Designing a nanobody against Predicted gene, 49392

This site on the target, Predicted gene, 49392 from Euteleostomi, poses a mixed chemical problem. Across a helix, a strand and a loop, oily side chains sit beside polar and charged groups, and a binder must cover the former without leaving the latter buried and unpaired. All structures and binding outcomes here are computed, not measured at the bench.

Target sequence, possibly a single domain: MMSAAPSPDPSLDNEWKEWKTTFAKAYSLDEERHRRLMWEENKKKIEAHNADYERGKTSFYMGLNQFSDLVDET

Starting nanobody: EVQLVESGGGLVQPGGSLTLSCAASGSISGYKTLAWYRQAPGKKRELVAGIIGLVFNFYADSVKGRFTISRDNAKNSVYLQMNSLRAEDTAVYYCAVKGGSYDDDLHWGQGTLVTVSS

In silico complex, binder last:
Amino acid sequence: MMSAAPSPDPSLDNEWKEWKTTFAKAYSLDEERHRRLMWEENKKKIEAHNADYERGKTSFYMGLNQFSDLVDET
Amino acid sequence: EVQLVESGGGLVQPGGSLTLSCAASGSISGYKTLAWYRQAPGKKRELVAGIIGLVFNFYADSVKGRFTISRDNAKNSVYLQMNSLRAEDTAVYYCAVKGGSYDDDLHWGQGTLVTVSS
């Protein structure tokens, strides 16, 4: 097994491909791993927030955008 | 100091669509929050949609799945795509930015009126 830690979650491969298509993303080989891992990190934050939204703890829903593959500066 | 000018409001039928635009007099990339608010007659001004940092979009429950916020840093512009409009969406819509280099206050545009009526 050649994967490094952290490594991409294979269950997200289809969503990643769809997101890339939606926002016309094209990456070099070296760049894509970094962008995928940032995208996964941001998606986890979104999912945690939206779980709170589903429980009624917040009144706002979060979504991905064309920059979701970038570092969260918030 | 930044000036924000909203446009694209108007009269629209229920179920219709509008795109609001907000042109900034300077760079929007230095602001931590970009947002659209709205104020209906007799109600408080409420947050409708926002972009916090660069990577997260937020939407009020009342507009989930119908409105989409976006930004174009090269044009110093913020947009709100409004679909499936309802009578309760009638309001003055305001563009706002927060967290710039001069202060942490919200800076508002003049507003653009959206009327959803048959």

Numbering runs sequentially along each chain and follows no antibody scheme. Each variant makes one swap in the parent sequence, meaning the best binder so far.

1. Problem: Binder F58, in CDR2, rests against target M62. What is the net effect of F58R on binding? Solution: A predicted net gain, and R58 joins the parent sequence. The arginine lies against target F60 instead, where its flat, charged tip may suit the aromatic ring.

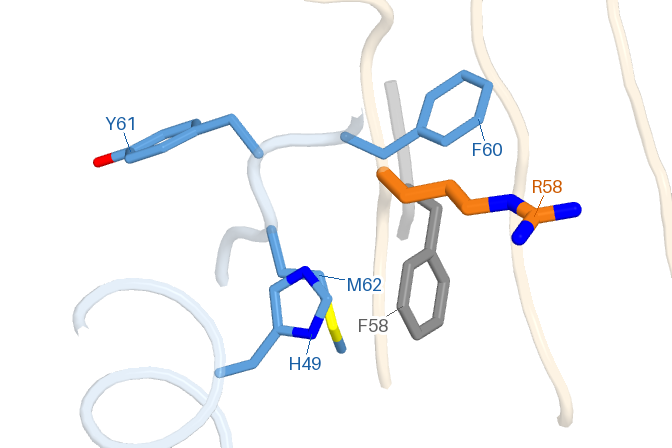
F58R, with the old side chain gray, the new one orange, and target H49, F60, Y61 and M62 blue. Throughout, dashed lines are the polar contacts of just the one model drawn; the text goes by what most predictions agree on, which may be fewer bonds.

2. Problem: Binder I51, in CDR2, only grazes target N65. Would I51R make the binder better? Solution: Probably not; its predicted binding is far worse. The arginine brushes target N65 and F67, while binder I52 gains contact with target F60 and M62. A long, charged residue may disturb how the loop sits.

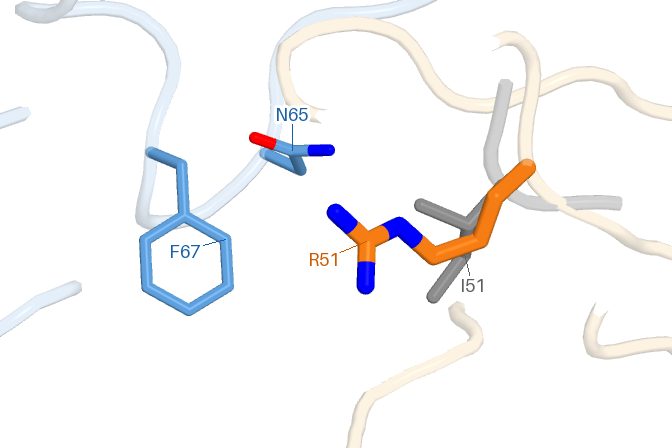
I51R beside target N65 and F67.

3. Problem: Binder F56, in CDR2, nestles among target N42, K45, I46, M62 and D72. Is it true, as a colleague thinks, that F56H binds more poorly? Solution: Yes, far more poorly by prediction. No reliable bound arrangement emerges. Histidine is probably too small and polar to replace the phenyl ring.

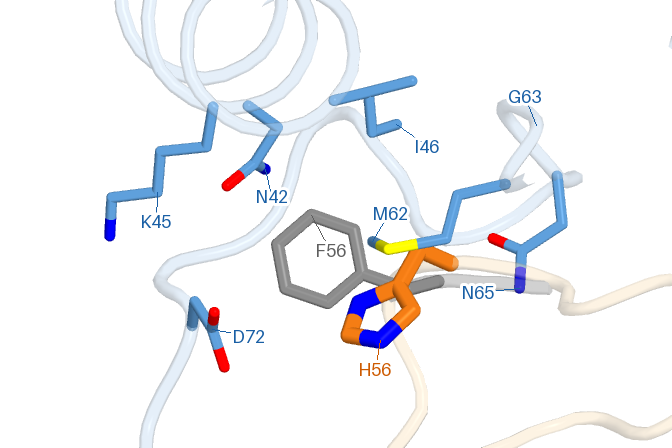
F56H among target N42, K45, I46, M62 and D72.

4. Problem: Binder N57, in CDR2, pairs its backbone with that of target G63, and both touches and hydrogen-bonds to target N65. Judge N57L: does binding drop? Solution: Yes, predicted binding drops steeply. The binder's placement becomes uncertain, perhaps because leucine's side chain cannot form hydrogen bonds.

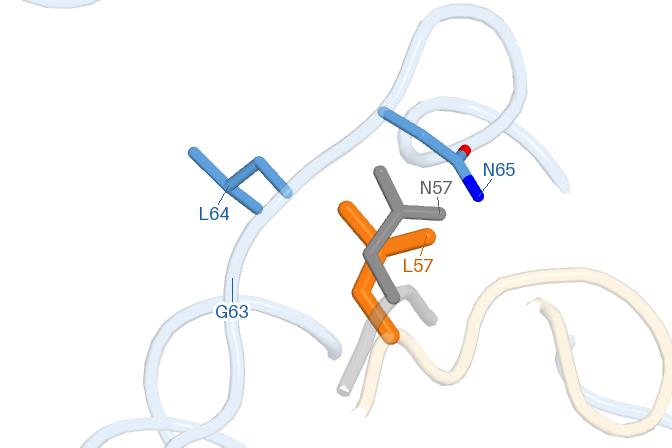
N57L, laid onto the parent's pose, with target G63, L64 and N65.

5. Problem: If F56N replaced the binder ring beside target I46 and M62 with an amide, would you call the result stronger or weaker? Solution: Much weaker, as modelled. Its contacts cannot be assigned with confidence, but a small polar group seems a poor partner for these oily residues.

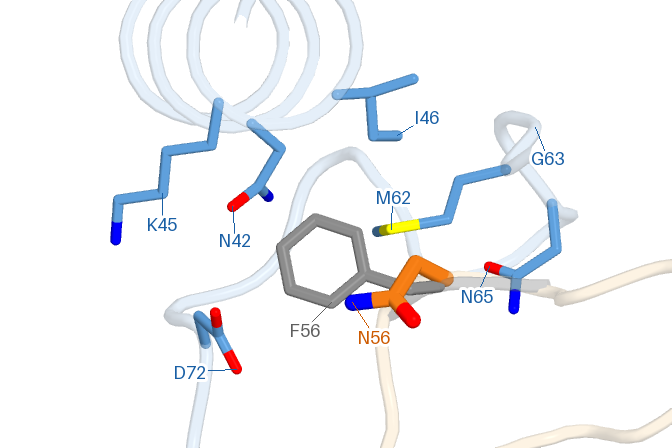
F56N with target N42, I46, M62 and D72.

6. Problem: Binder F56 reaches both the target helix and loop residue D72. How would you characterise the impact of F56T on the bound state? Solution: It is predicted to be greatly destabilised. Threonine keeps target I46 and M62 but loses N42, K45 and D72, probably for lack of reach.

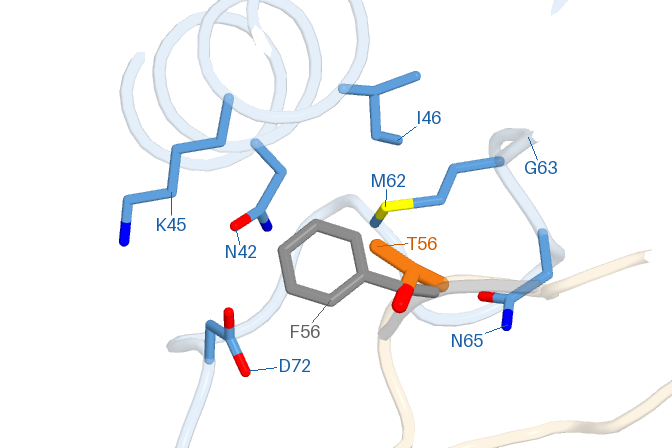
F56T among target N42, K45, I46, M62 and D72.

7. Problem: N57Q lengthens the binder residue that bonds to target G63 and N65. What is the net effect on binding? Solution: A large computed loss, with no dependable placement of the binder. The amide survives the swap, so its exact position likely matters.

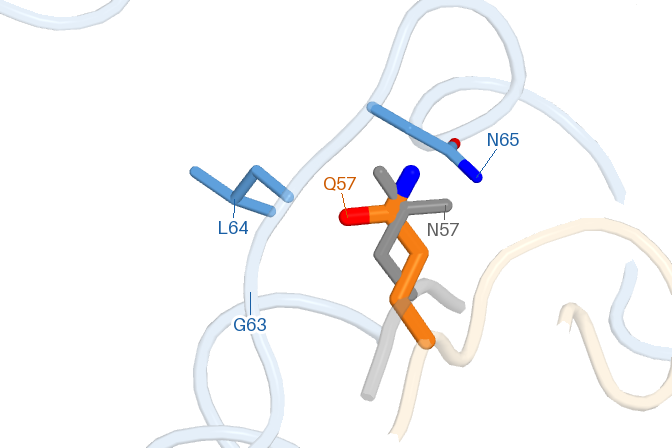
N57Q beside target G63, L64 and N65.

8. Problem: Binder Y59, in CDR2, shares a backbone hydrogen bond with target Y61. Would Y59I improve the binder? Solution: Probably not; it looks worse in the prediction. The bond persists, but binder K64 loses its contact with target Y53 and its salt bridge to target E54, so the cost may be indirect.

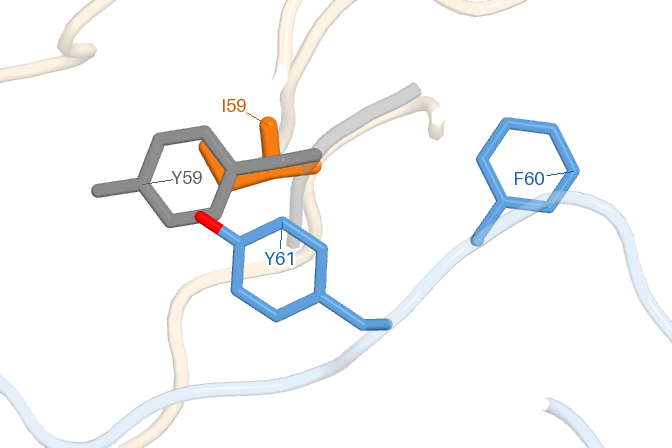
Y59I beside target F60 and Y61.

9. Problem: Binder G53, in CDR2, lightly brushes target T74. A colleague expects G53T to bind more poorly. Do you agree? Solution: Yes, predicted binding is far poorer. Threonine settles against target T74, which does not explain the loss. Its branching close to the backbone may strain the loop.

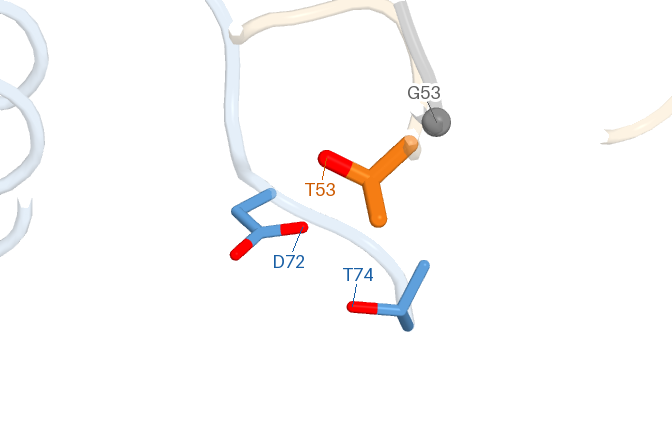
G53T near target D72 and T74.

10. Problem: F56Y adds a hydroxyl to the binder ring surrounded by target N42, K45, I46, M62 and D72. Does binding drop? Solution: Yes, it is expected to drop. Tyrosine keeps those neighbours and adds hydrogen bonds to target N42 and D72. These may not repay the cost of stripping water from the hydroxyl.

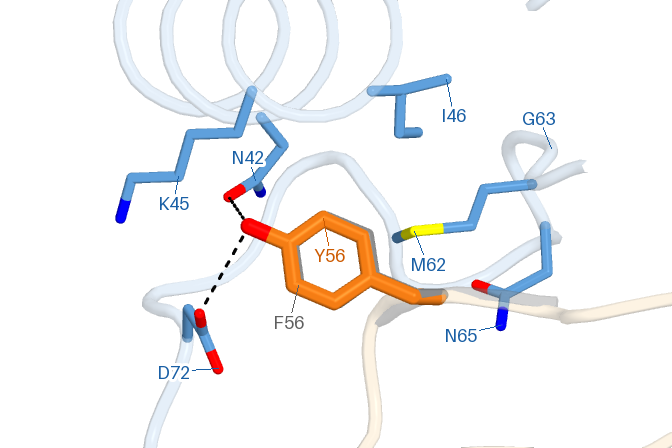
F56Y among target N42, K45, I46, M62 and D72.

11. Problem: F56A trims the binder ring lying against the target helix and M62 to a methyl group. Is the result stronger or weaker? Solution: Far weaker, by prediction. The complex has no trustworthy geometry, presumably because alanine leaves the ring's space empty.

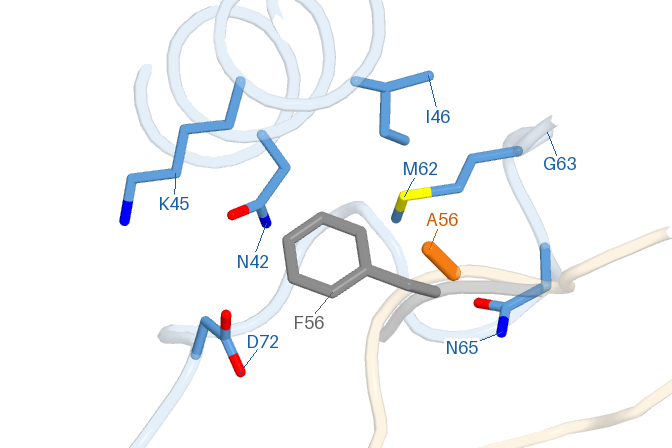
F56A with target N42, K45, I46 and M62.

12. Problem: F56V puts a branched hydrocarbon where the binder ring meets target N42, K45, I46, M62 and D72. How does the bound state respond? Solution: The modelled complex is strongly destabilised. Valine reaches only target I46 and M62, suggesting that oiliness without size is insufficient.

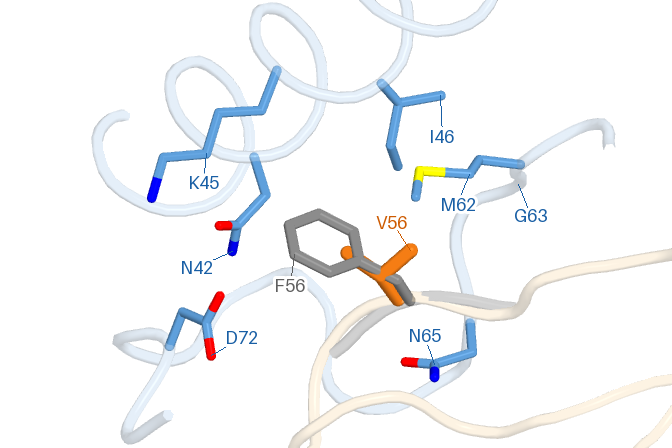
F56V among target N42, K45, I46, M62 and D72.

13. Problem: N57S shortens the binder residue facing target G63 and N65. What is the net effect on binding? Solution: A predicted net loss. Serine hydrogen-bonds to both but no longer fits snugly against target N65, so asparagine's shape probably contributes too.

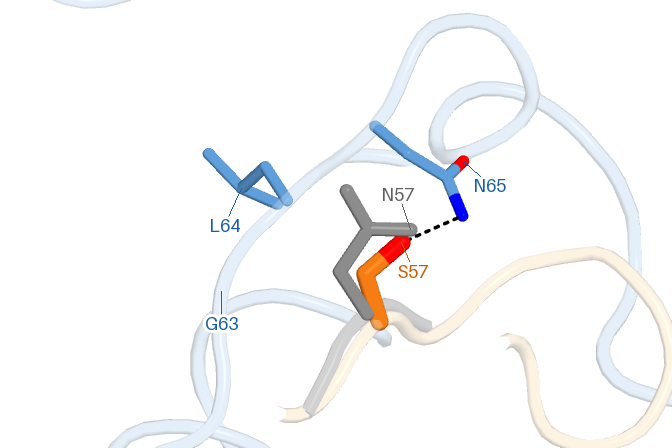
N57S beside target G63, L64 and N65.

14. Problem: Binder V55, in CDR2, touches target N42, F67, S68, L70 and D72, and its backbone bonds to S68. Would V55T make the binder better? Solution: Probably not; computed binding is worse. Threonine retains the bond and contact with target S68 and L70 but loses the rest. Its hydroxyl likely suits this partly oily patch less than a methyl does.

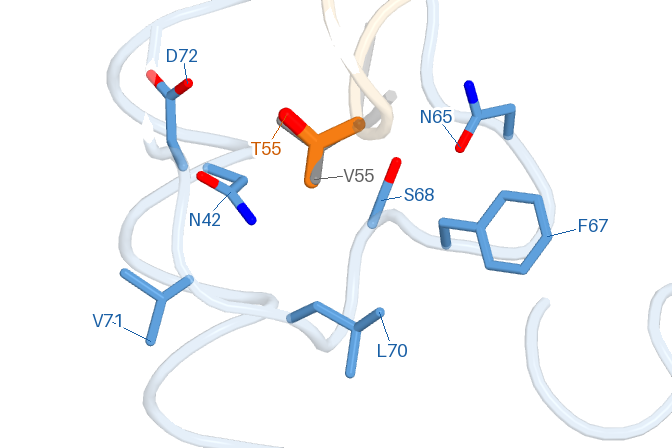
V55T among target N42, F67, S68, L70 and D72.

15. Problem: N57Y places a ring where the binder bonds to target G63 and N65. Does it bind more poorly, as a colleague suspects? Solution: Yes, the prediction is much poorer. No convincing bound position is found, and tyrosine may be too bulky here.

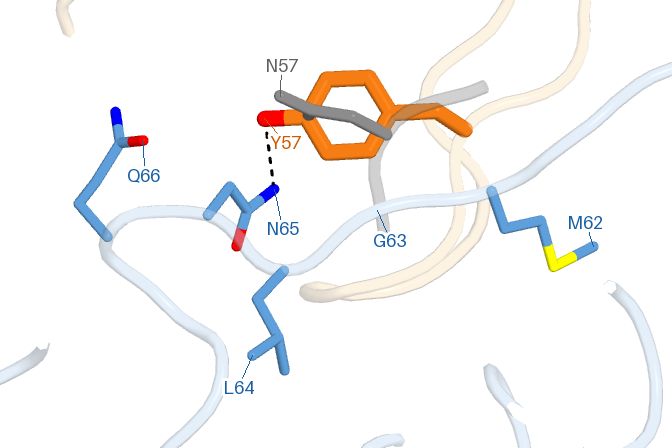
N57Y with target M62, G63, L64, N65 and Q66.

16. Problem: Binder G53 scarcely reaches target T74. Judge G53R: does binding drop? Solution: No, predicted binding climbs, and R53 joins R58 in the parent sequence. Arginine forms a salt bridge with target D72 and lies along E73 and T74, although binder K64 loses its bridge to target E54. Unlike threonine, it offers length and charge that plausibly suit this acidic tail.

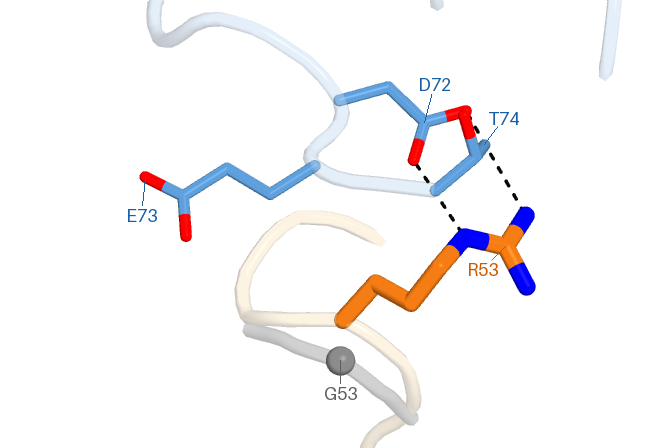
G53R beside target D72, E73 and T74.

17. Problem: Binder Y59 still pairs with the backbone of target Y61. Would you call Y59V stronger or weaker? Solution: Neither; predicted binding is comparable, and the parent sequence keeps Y59. The pairing holds, while binder R71 loses a hydrogen bond to target Q66. The contacts do not clearly explain why valine is tolerated when isoleucine is not, and the two variants have different parents.

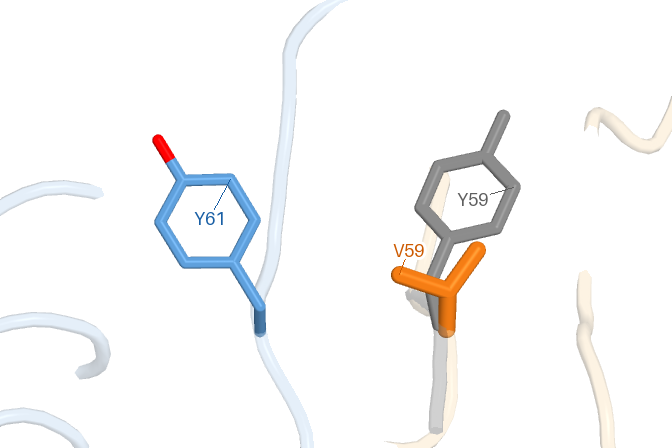
Y59V beside target Y61.

18. Problem: Binder L54, in CDR2, leans on target F67 and bonds through its backbone to target N65. How would you characterise the impact of L54Y on the bound state? Solution: It is predicted to be stabilised, and Y54 is kept. Both interactions remain; binder R58 settles against target F60, and binder V55 loses target N42. Ring-to-ring contact with target F67 may explain the gain.

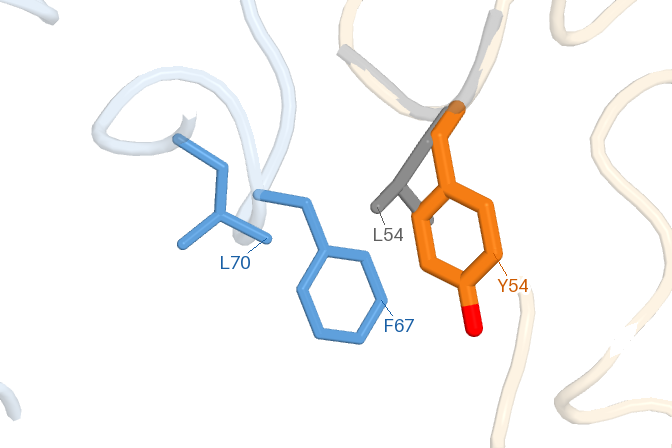
L54Y beside target F67 and L70.

The best design overall is G53R/L54Y/F58R, predicted to bind far better than the start, with a confidently modelled interface.

Final sequence: EVQLVESGGGLVQPGGSLTLSCAASGSISGYKTLAWYRQAPGKKRELVAGIIRYVFNRYADSVKGRFTISRDNAKNSVYLQMNSLRAEDTAVYYCAVKGGSYDDDLHWGQGTLVTVSS

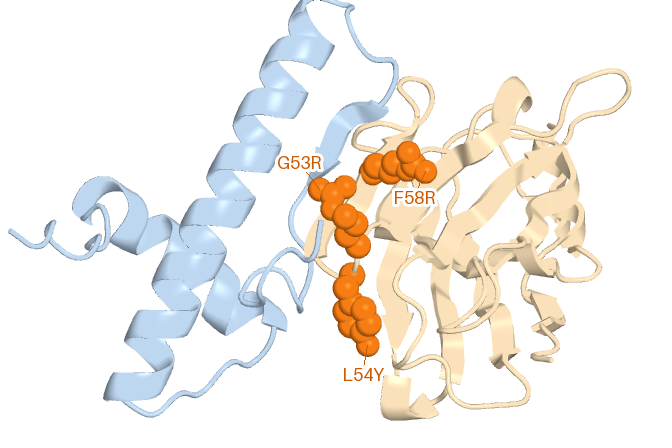
The whole final complex, with the target pale blue, the binder pale orange, and the G53R/L54Y/F58R side chains as orange spheres.

The predictions favor an interface carried mainly by CDR2. At its centre they prefer phenylalanine at binder position 56, against the target helix and M62, and asparagine at 57, fitted to target N65. Binder positions 57 and 59 pair their backbones with target G63 and Y61. Framework residues add support, with binder L47 on target F60, binder D61 and K64 on target Y53, and binder R71 on target F67.

Around that centre, they favor tyrosine at binder position 54 and valine at 55 to cover target F67, arginine at 53 for the target's acidic tail, and arginine at 58 beside target F60. In the binder, they disfavor smaller or more polar residues at 56, changes of size or chemistry at 57, threonine at 53 or 55, arginine at 51 and isoleucine at 59. An added contact or hydrogen bond does not by itself ensure better predicted binding.